Tuning a minibinder against a MoaD/ThiS family protein

The target was a protein of the MoaD/ThiS family, whose members typically act as small sulfur carriers. The site on it spanned a set of strands and the loops and helices beside them.

Target sequence: MPVTVRIPTPLRKLTENRSEIEIDGETVESLIGNMEASYPGIKDRLCDESGKVRRFINIYINEEDIRFLDGTDTAVKAGDRVSIVPAIAGGIGDPDRRGGLTGVAGQSRPSGLDGPGGLRDRG

Starting minibinder, 92 residues: SEEEKEEVRDLLEHIVMVNRVKHKAKARGDEERARYYHNRLKELIEEFREIVKRLKNPFLDRIYGSALKAHEADKPINPAFIEAGLEKYENQ

Predicted starting complex, target first:
């Protein structure tokens, strides 16, 4: 059951320049593991050494930050929209210790689509 | 360039999403989440400011001014206004 994961611009070099990828998984943890299997190096960008999502990375499922859900144990299903919002592009917005939020290069609509916005359907 | 357009689009879509998440939390009285997302939104808007300063595009400048004004007033940012300006920027 693949889930659509929207890849932020700073990470697209790791995903063959794809703005969205289809990945199997039943939880955020399994999604990240399967993403790493398909696109080596991406887990190190998303997670620390203990396997926890870095504080300057926000992962949203259907417009809910997983930090307010079950973290990486949060369940996902087909049709869910997963968006990754890392803090690494901003520099200015890198106070990741204040309330756990970190600034990041913004999210994008899927590039190459003519549609009005990728956020409506995907990510 | 196309890379710049993708970067701008990506950032603005994050701003739209986080703005919506913040105001949903506000509407249900979840002050802790609303404050968390408010701070994230501030960071995204500051990142956008740096892009606007670099590119000097009038459509992006209008988007930034509108987003900053709404954010400072703790009002919802208008996603339709952002989308309209973004489309004009992208079609230049």
């Amino acid at each position: 059951m693949p889930v659509t994961v929207r890849i932020p611009t700073p990470l697209r070099k790791l995903t063959e320049n794809r703005s969205e990828i289809e990945i199997d998984g039943e939880t955020v943890e399994s999604l990240i593991g399967n993403m790493e299997a398909s696109y080596p190096g991406i887990k190190d960008r998303l997670c620390d050494e203990s396997g926890k999502v870095r504080r300057f990375i926000n992962i949203y499922i259907n417009e809910e930050d997983i930090r307010f859900l079950d973290g990486t144990d949060t369940a996902v299903k087909a049709g869910d929209r997963v968006s990754i919002v890392p803090a690494i592009a901003g520099g200015i917005g890198d106070p990741d210790r204040r309330g756990g939020l970190t600034g990041v290069a913004g999210q994008s609509r899927p590039s190459g689509l003519d549609g009005p916005g990728g956020l409506r359907d995907r990510g | 360039s196309e890379e710049e357009k993708e970067e701008v689009r990506d950032l603005l879509e994050h701003i739209v999403m986080v703005n919506r998440v913040k105001h949903k939390a506000k509407a249900r009285g979840d002050e802790e989440r609303a404050r968390y997302y408010h701070n994230r939104l501030k960071e995204l808007i500051e990142e956008f400011r740096e892009i606007v300063k670099r590119l000097k595009n009038p459509f992006l400048d209008r988007i930034y001014g509108s987003a900053l004004k709404a954010h400072e007033a703790d009002k919802p940012i208008n996603p339709a206004f952002i989308e309209a300006g973004l489309e004009k920027y992208e079609n230049q």

All structures and outcomes described here were predicted by a model, and none was measured in an experiment.

The starting binder met the site with two helices. On helix 1, E6, D10 and E13 formed salt bridges with a basic patch, target R6 and R12. Further along, H14 lay against target V85 and M17 against target Y60 and E63, while R20 and K24 paired with that same E63. On helix 2, R33, Y36 and Y37 gathered around target F68. A script chose the swaps, each written with the binder's residue number, and every variant was built on and compared with the incumbent, the best design up to that point.

The first variant combined E6->S, K24->R and E43->A, and it ranked higher. Serine replaced the salt bridge to target R12 with a hydrogen bond, arginine preserved the bridge to target E63, and alanine settled against target A89 where glutamate had found no steady partner. The binder shifted, and its R33 lost a hydrogen bond to the backbone of target F68. No single swap could be credited, and all three entered the incumbent.

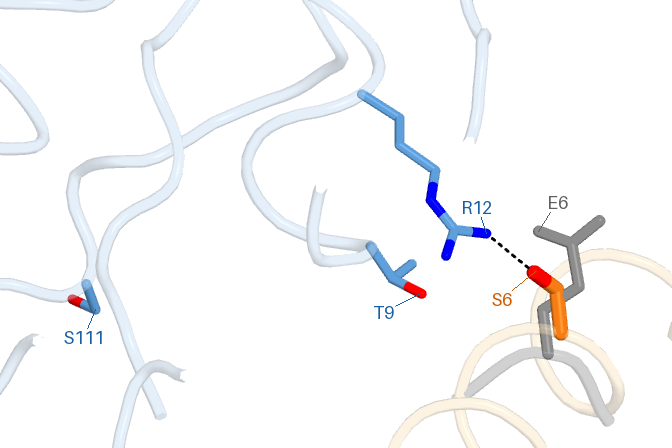
E6->S, with the old side chain in gray, the new one in orange, and target T9, R12 and S111 in blue. The close-ups each come from a single predicted structure, whose polar contacts are dashed; the text counts only contacts that most of the models share.

R28->L, on helix 1, was predicted to be damaging. The arginine had formed a salt bridge with target E64, and with leucine the model could not place the binder reliably. Leucine offers a carboxylate neither charge nor hydrogen bonds, so the lost pairing was the likely cause.

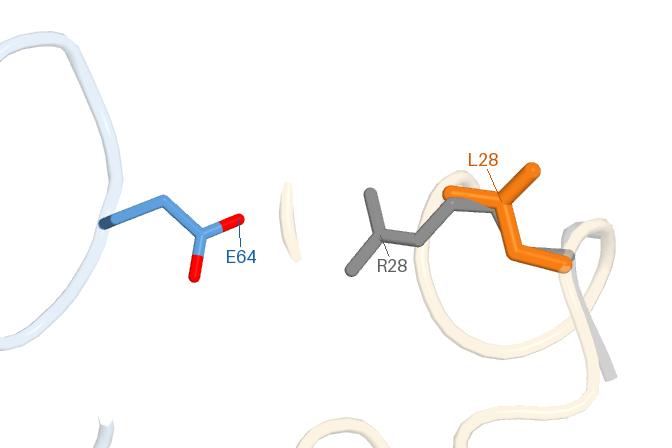
R28->L beside target E64, overlaid on the earlier pose.

M17->E, V21->L and A43->E together ranked far lower, and no dependable pose emerged. Binder M17 had rested on target Y60 and E63, V21 on target E63, and A43 on target A89. A glutamate at position 17 may have repelled target E63, although the other swaps could also have contributed.

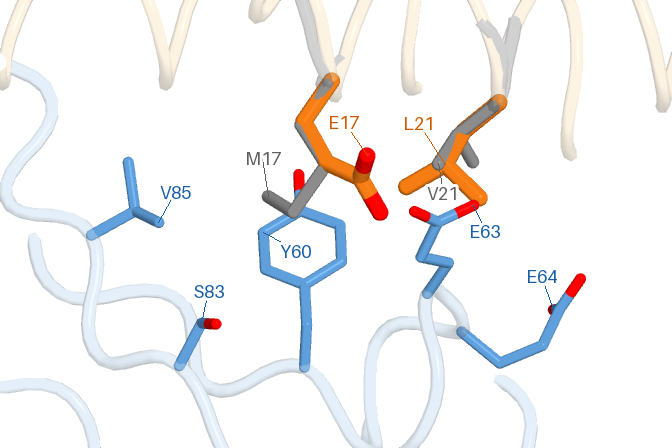
M17->E and V21->L near target Y60, E63 and V85, overlaid on the earlier pose.

H14->T, V21->M, E47->Y and I51->V were strongly favored by the calculation and were carried forward together. Histidine had touched target P8 and V85, whereas threonine kept only V85. Methionine, longer than valine, reached target Y60 as well as E63. Position 47 moved from target I88 to A89, and position 51 had no steady contact either way. In the shifted pose, binder S6 and E7 gained contacts with target T9, and R24 with the backbone of target E63, while Y36 let go of target N58 and Y37 of target Y60. Methionine covering the aromatic ring was one plausible source of the gain.

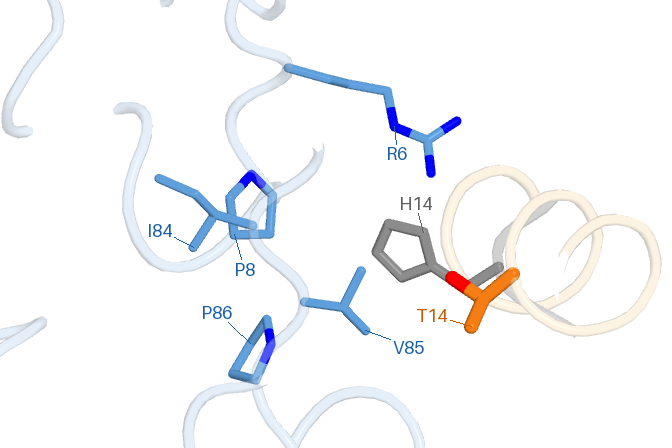
H14->T among target R6, P8 and V85.

The predicted effect of E3->T, E7->D, M17->L and R33->I was strongly negative, and the binder's placement became uncertain. The two glutamates had lain by target T9, E3 only just, and M17 on target Y60 and E63. Binder R33 had bridged to target E64, leaned on target F68 and hydrogen-bonded to its backbone. Isoleucine could supply neither polar interaction, which may explain part of the drop.

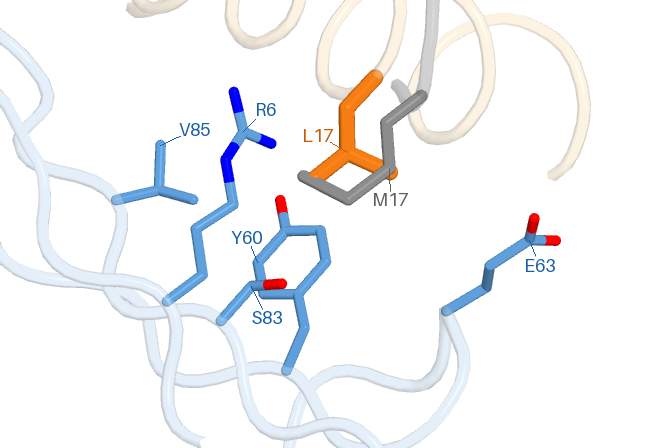
M17->L with target Y60, E63, S83 and V85.

A variant carrying L11->I, M21->H and R40->M was heavily disfavored and yielded no trustworthy pose. Binder L11 had no steady contact, and R40 then only grazed target N58, Y60 and A87. Suspicion therefore fell on position 21, where a polar ring replaced the flexible chain lying over target Y60 and E63.

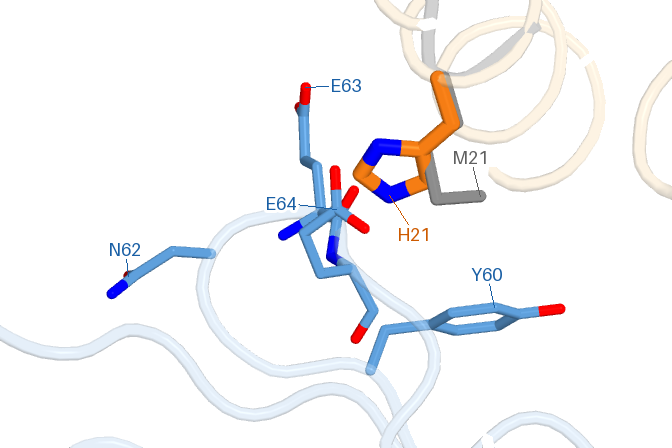
M21->H near target Y60, N62 and E63, overlaid on the earlier pose.

With Y36->E alone, on helix 2, the modelled interaction got stronger, and this variant became the incumbent. Tyrosine had hydrogen-bonded to target D65 and lain against both D65 and F68; glutamate kept only the F68 contact. As the pose adjusted, however, binder R40 gained a salt bridge to target D65 and a hydrogen bond to target Y60. The benefit seemed to be indirect: removing the bulky ring may have let a neighbor one helical turn away reach the aspartate.

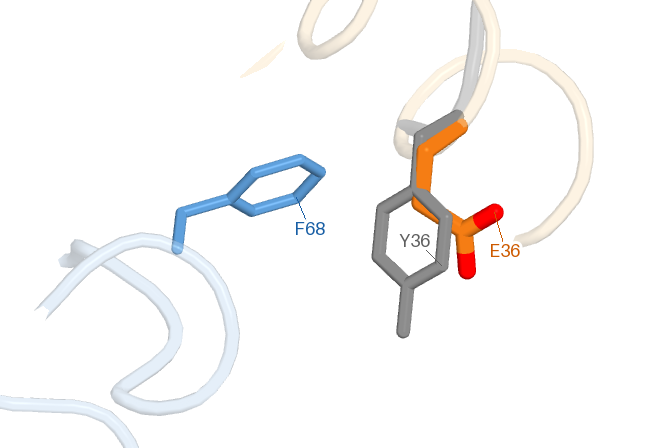
Y36->E beside target F68, with the old binder overlaid on the new pose.

D10->E, E36->L and E50->D ranked much lower. The longer acid at position 10 still hydrogen-bonded to target T9 but lost the salt bridge to target R12, and binder S6 came away from T9 as the pose moved. Leucine maintained the contact with target F68, position 50 lost only a faint touch on target G115, and binder R40 gained a hydrogen bond to target N58. Disruption around target T9 and R12 seemed the likeliest cost, suggesting that length can matter even when charge is conserved.

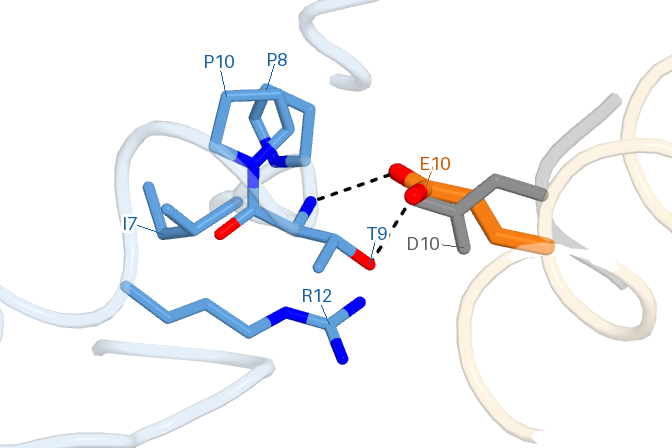
D10->E with target T9, P10 and R12.

The calculation strongly disfavored R28->K, R40->Y, E46->I and E50->I. Lysine merely brushed target E64, where arginine had made a salt bridge. Tyrosine at position 40 found target N58 and A87 but gave up the bonds to target Y60 and D65. Positions 46 and 50 had little or no contact before or after, so the two missing salt bridges offered the simplest explanation.

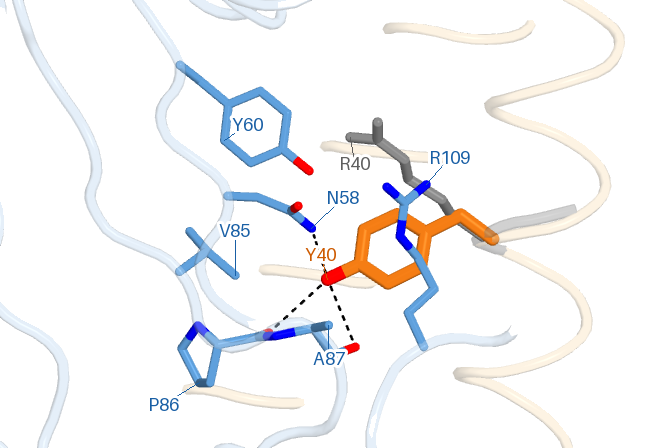
R40->Y among target N58, Y60 and A87, with the old binder overlaid on the new pose.

E36->Y, R40->K and Y47->E made the modelled interaction much weaker. The restored tyrosine reclaimed target D65, while lysine hydrogen-bonded to target N58 in place of Y60 and remained near the positive target R67 without a compensating salt bridge. Position 47 still touched target I88, but binder R33 lost its bond to the backbone of target F68. This fitted the idea that positions 36 and 40 competed for target D65.

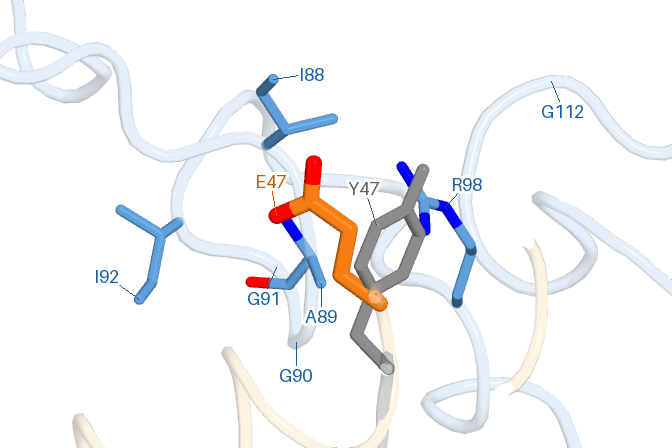
Y47->E with target I88, A89 and G90.

E3->D, Y37->F, A43->E and E46->G were predicted to be very damaging, leaving the pose unresolved. Of the replaced residues, only Y37 had been closely engaged, resting on target D65 and F68 and hydrogen-bonding to target E64 and the D65 backbone. Phenylalanine lacks the hydroxyl for such bonds, a probable cost, though A43->E also put a charge near the nonpolar target I88.

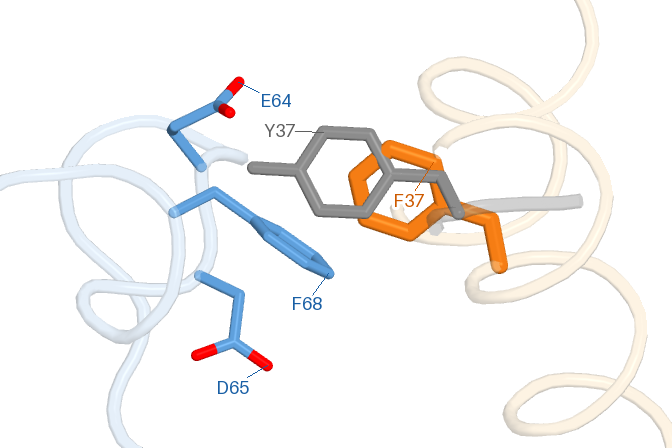
Y37->F with target E64, D65 and F68.

Combining R24->L, E32->D and E50->I had a large negative predicted effect. Arginine had bridged to target E63 and E64 and bonded to the E63 backbone, whereas leucine scarcely reached E63. The shorter aspartate largely withdrew from target F68. The shifted binder gained contacts, through I50 with target L119 and through E7, V8 and V51 with target L101, but these lay in a glycine-rich, probably flexible tail and apparently did not compensate.

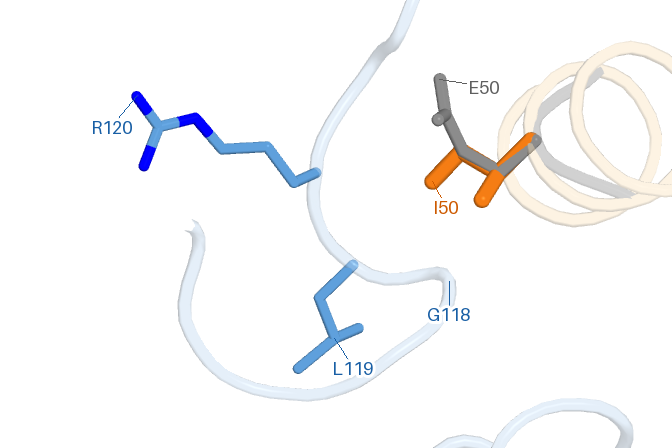
E50->I near target G118, L119 and R120, with the old binder overlaid on the new pose.

The variant with E7->N, M17->Q, R20->M and E50->D ranked far below the incumbent and could not be placed with confidence. Binder E7 had touched target T9, and E50 had only skimmed target G115. The other swaps perhaps mattered more, since one removed the charge paired with target E63 and the other put a polar amide where methionine had covered target Y60.

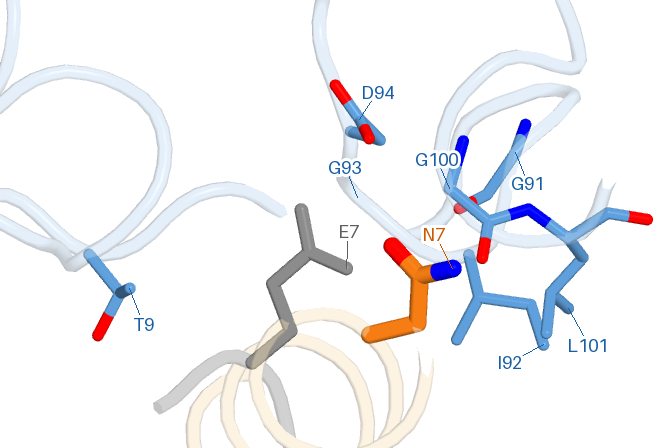
E7->N with target T9, I92 and L101.

On its own, Y37->R was strongly disfavored, and the model settled on no reliable pose. A positive charge might have seemed suited to target E64 and D65, but tyrosine had both hydrogen-bonded there and set its ring against target D65 and F68. Arginine presumably could not reproduce that combination of shape and bonding.

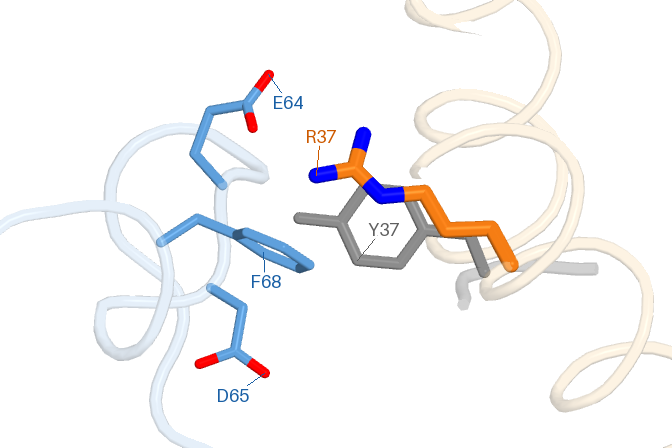
Y37->R near target E64, D65 and F68, overlaid on the earlier pose.

The single swap M21->R ranked far lower, with the binding geometry left uncertain. Methionine had lain across target Y60 and E63, and valine had earlier supported a pose too. Together with the histidine variant, this suggested that the position suited a nonpolar side chain despite the acid next to it.

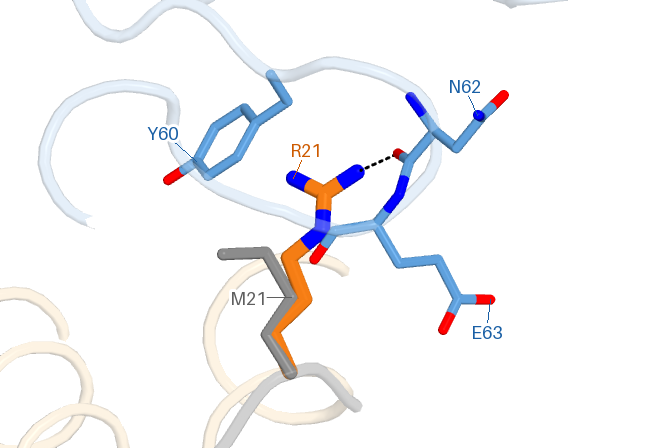
M21->R with target Y60, N62 and E63.

M17->I, I45->L and R54->W greatly weakened the modelled interaction and gave no convincing pose. Neither I45 nor R54 had steadily contacted the target, which pointed to position 17, where branched isoleucine may have fitted target Y60 and E63 poorly. Effects on the binder's own fold could not be excluded.

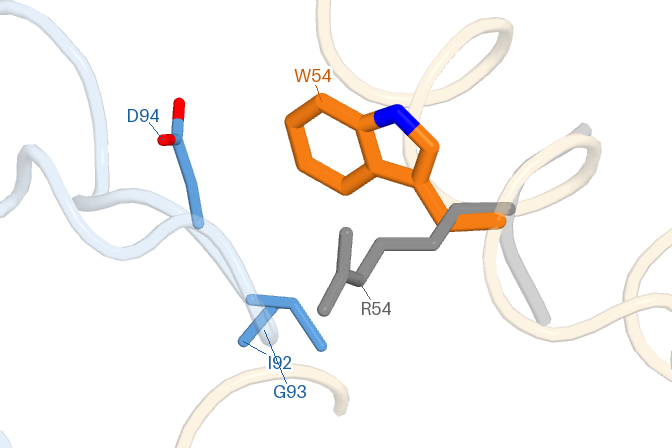
R54->W near target I92, G93 and D94, overlaid on the earlier pose.

E4->N, early in helix 1, was predicted to be tolerated, ranking about level with the incumbent, which stayed in place. Neither side chain had a steady target contact. The pose shifted, with binder D10 and T14 gaining bonds to target R6 and M17 reaching target S83, while S6 and E7 lost packing against target T9. These changes may have cancelled out.

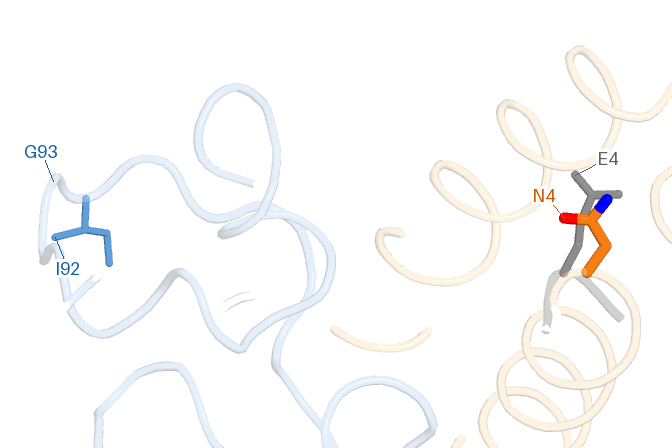
E4->N with target I92 and G93.

For R40->L, E46->D and Y47->E, the predicted effect was sharply negative. Leucine lay against target V85 and A87 instead of bonding to Y60 and D65, position 47 lost target I88, and position 46 still had no partner. Binder D10 and T14 gained bonds to target R6, but S6 detached from target T9. Nonpolar contact at position 40 seemed a poor substitute for the arginine's bonds, though that swap was not tested alone.

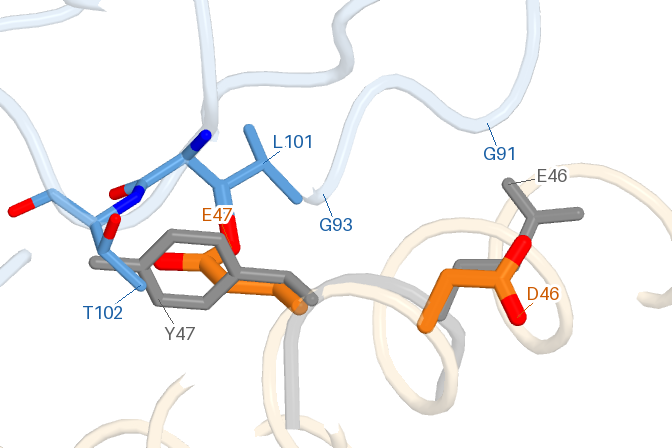
Y47->E and E46->D near target G91, G93, L101 and T102, with the old binder overlaid on the new pose.

The best design overall was the incumbent established by Y36->E, which also carried E6->S, H14->T, V21->M, K24->R, E43->A, E47->Y and I51->V. It ranked far higher than the starting binder, and its interface was predicted with confidence.

Final sequence: SEEEKSEVRDLLETIVMVNRMKHRAKARGDEERAREYHNRLKALIEYFREVVKRLKNPFLDRIYGSALKAHEADKPINPAFIEAGLEKYENQ

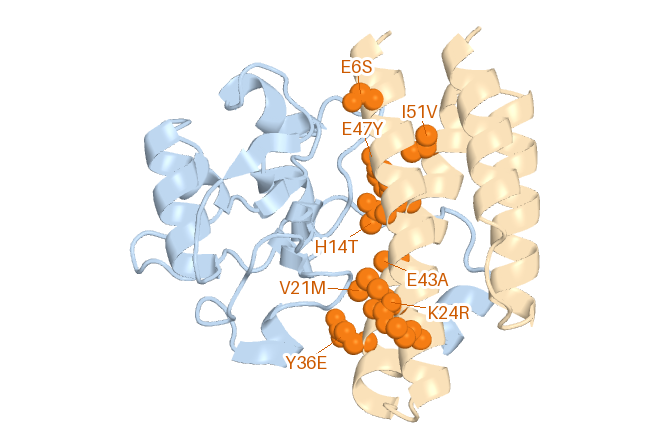
The final complex, with the target in pale blue, the binder in pale orange and side chains that differ from the start as orange spheres.

Against this target, the predictions favored a first helix with three kinds of chemistry in order. Binder S6, D10 and E13 supplied polar and acidic partners for target R6, T9 and R12. In the middle, T14 touched target V85, and methionines at 17 and 21 covered target Y60 and E63. Arginines at 20, 24 and 28 then paired with the acidic target E63 and E64. On helix 2, the favored arrangement had R33 and Y37 holding the stretch from target E64 to F68, glutamates at 32 and 36 against target F68, R40 reaching target D65, and Y47 on target I88.

The clearest things to avoid, each tested alone, were leucine at binder position 28 and arginine at 21 or 37; tyrosine at 36 also ranked below glutamate. Combined swaps argued, less directly, against lengthening D10, replacing M17 or R40, removing the Y37 hydroxyl, or exchanging salt bridges at the acidic loop for contacts with the target's tail. The predictions favored complementary charge around the site, provided the nonpolar and aromatic packing at its center was preserved.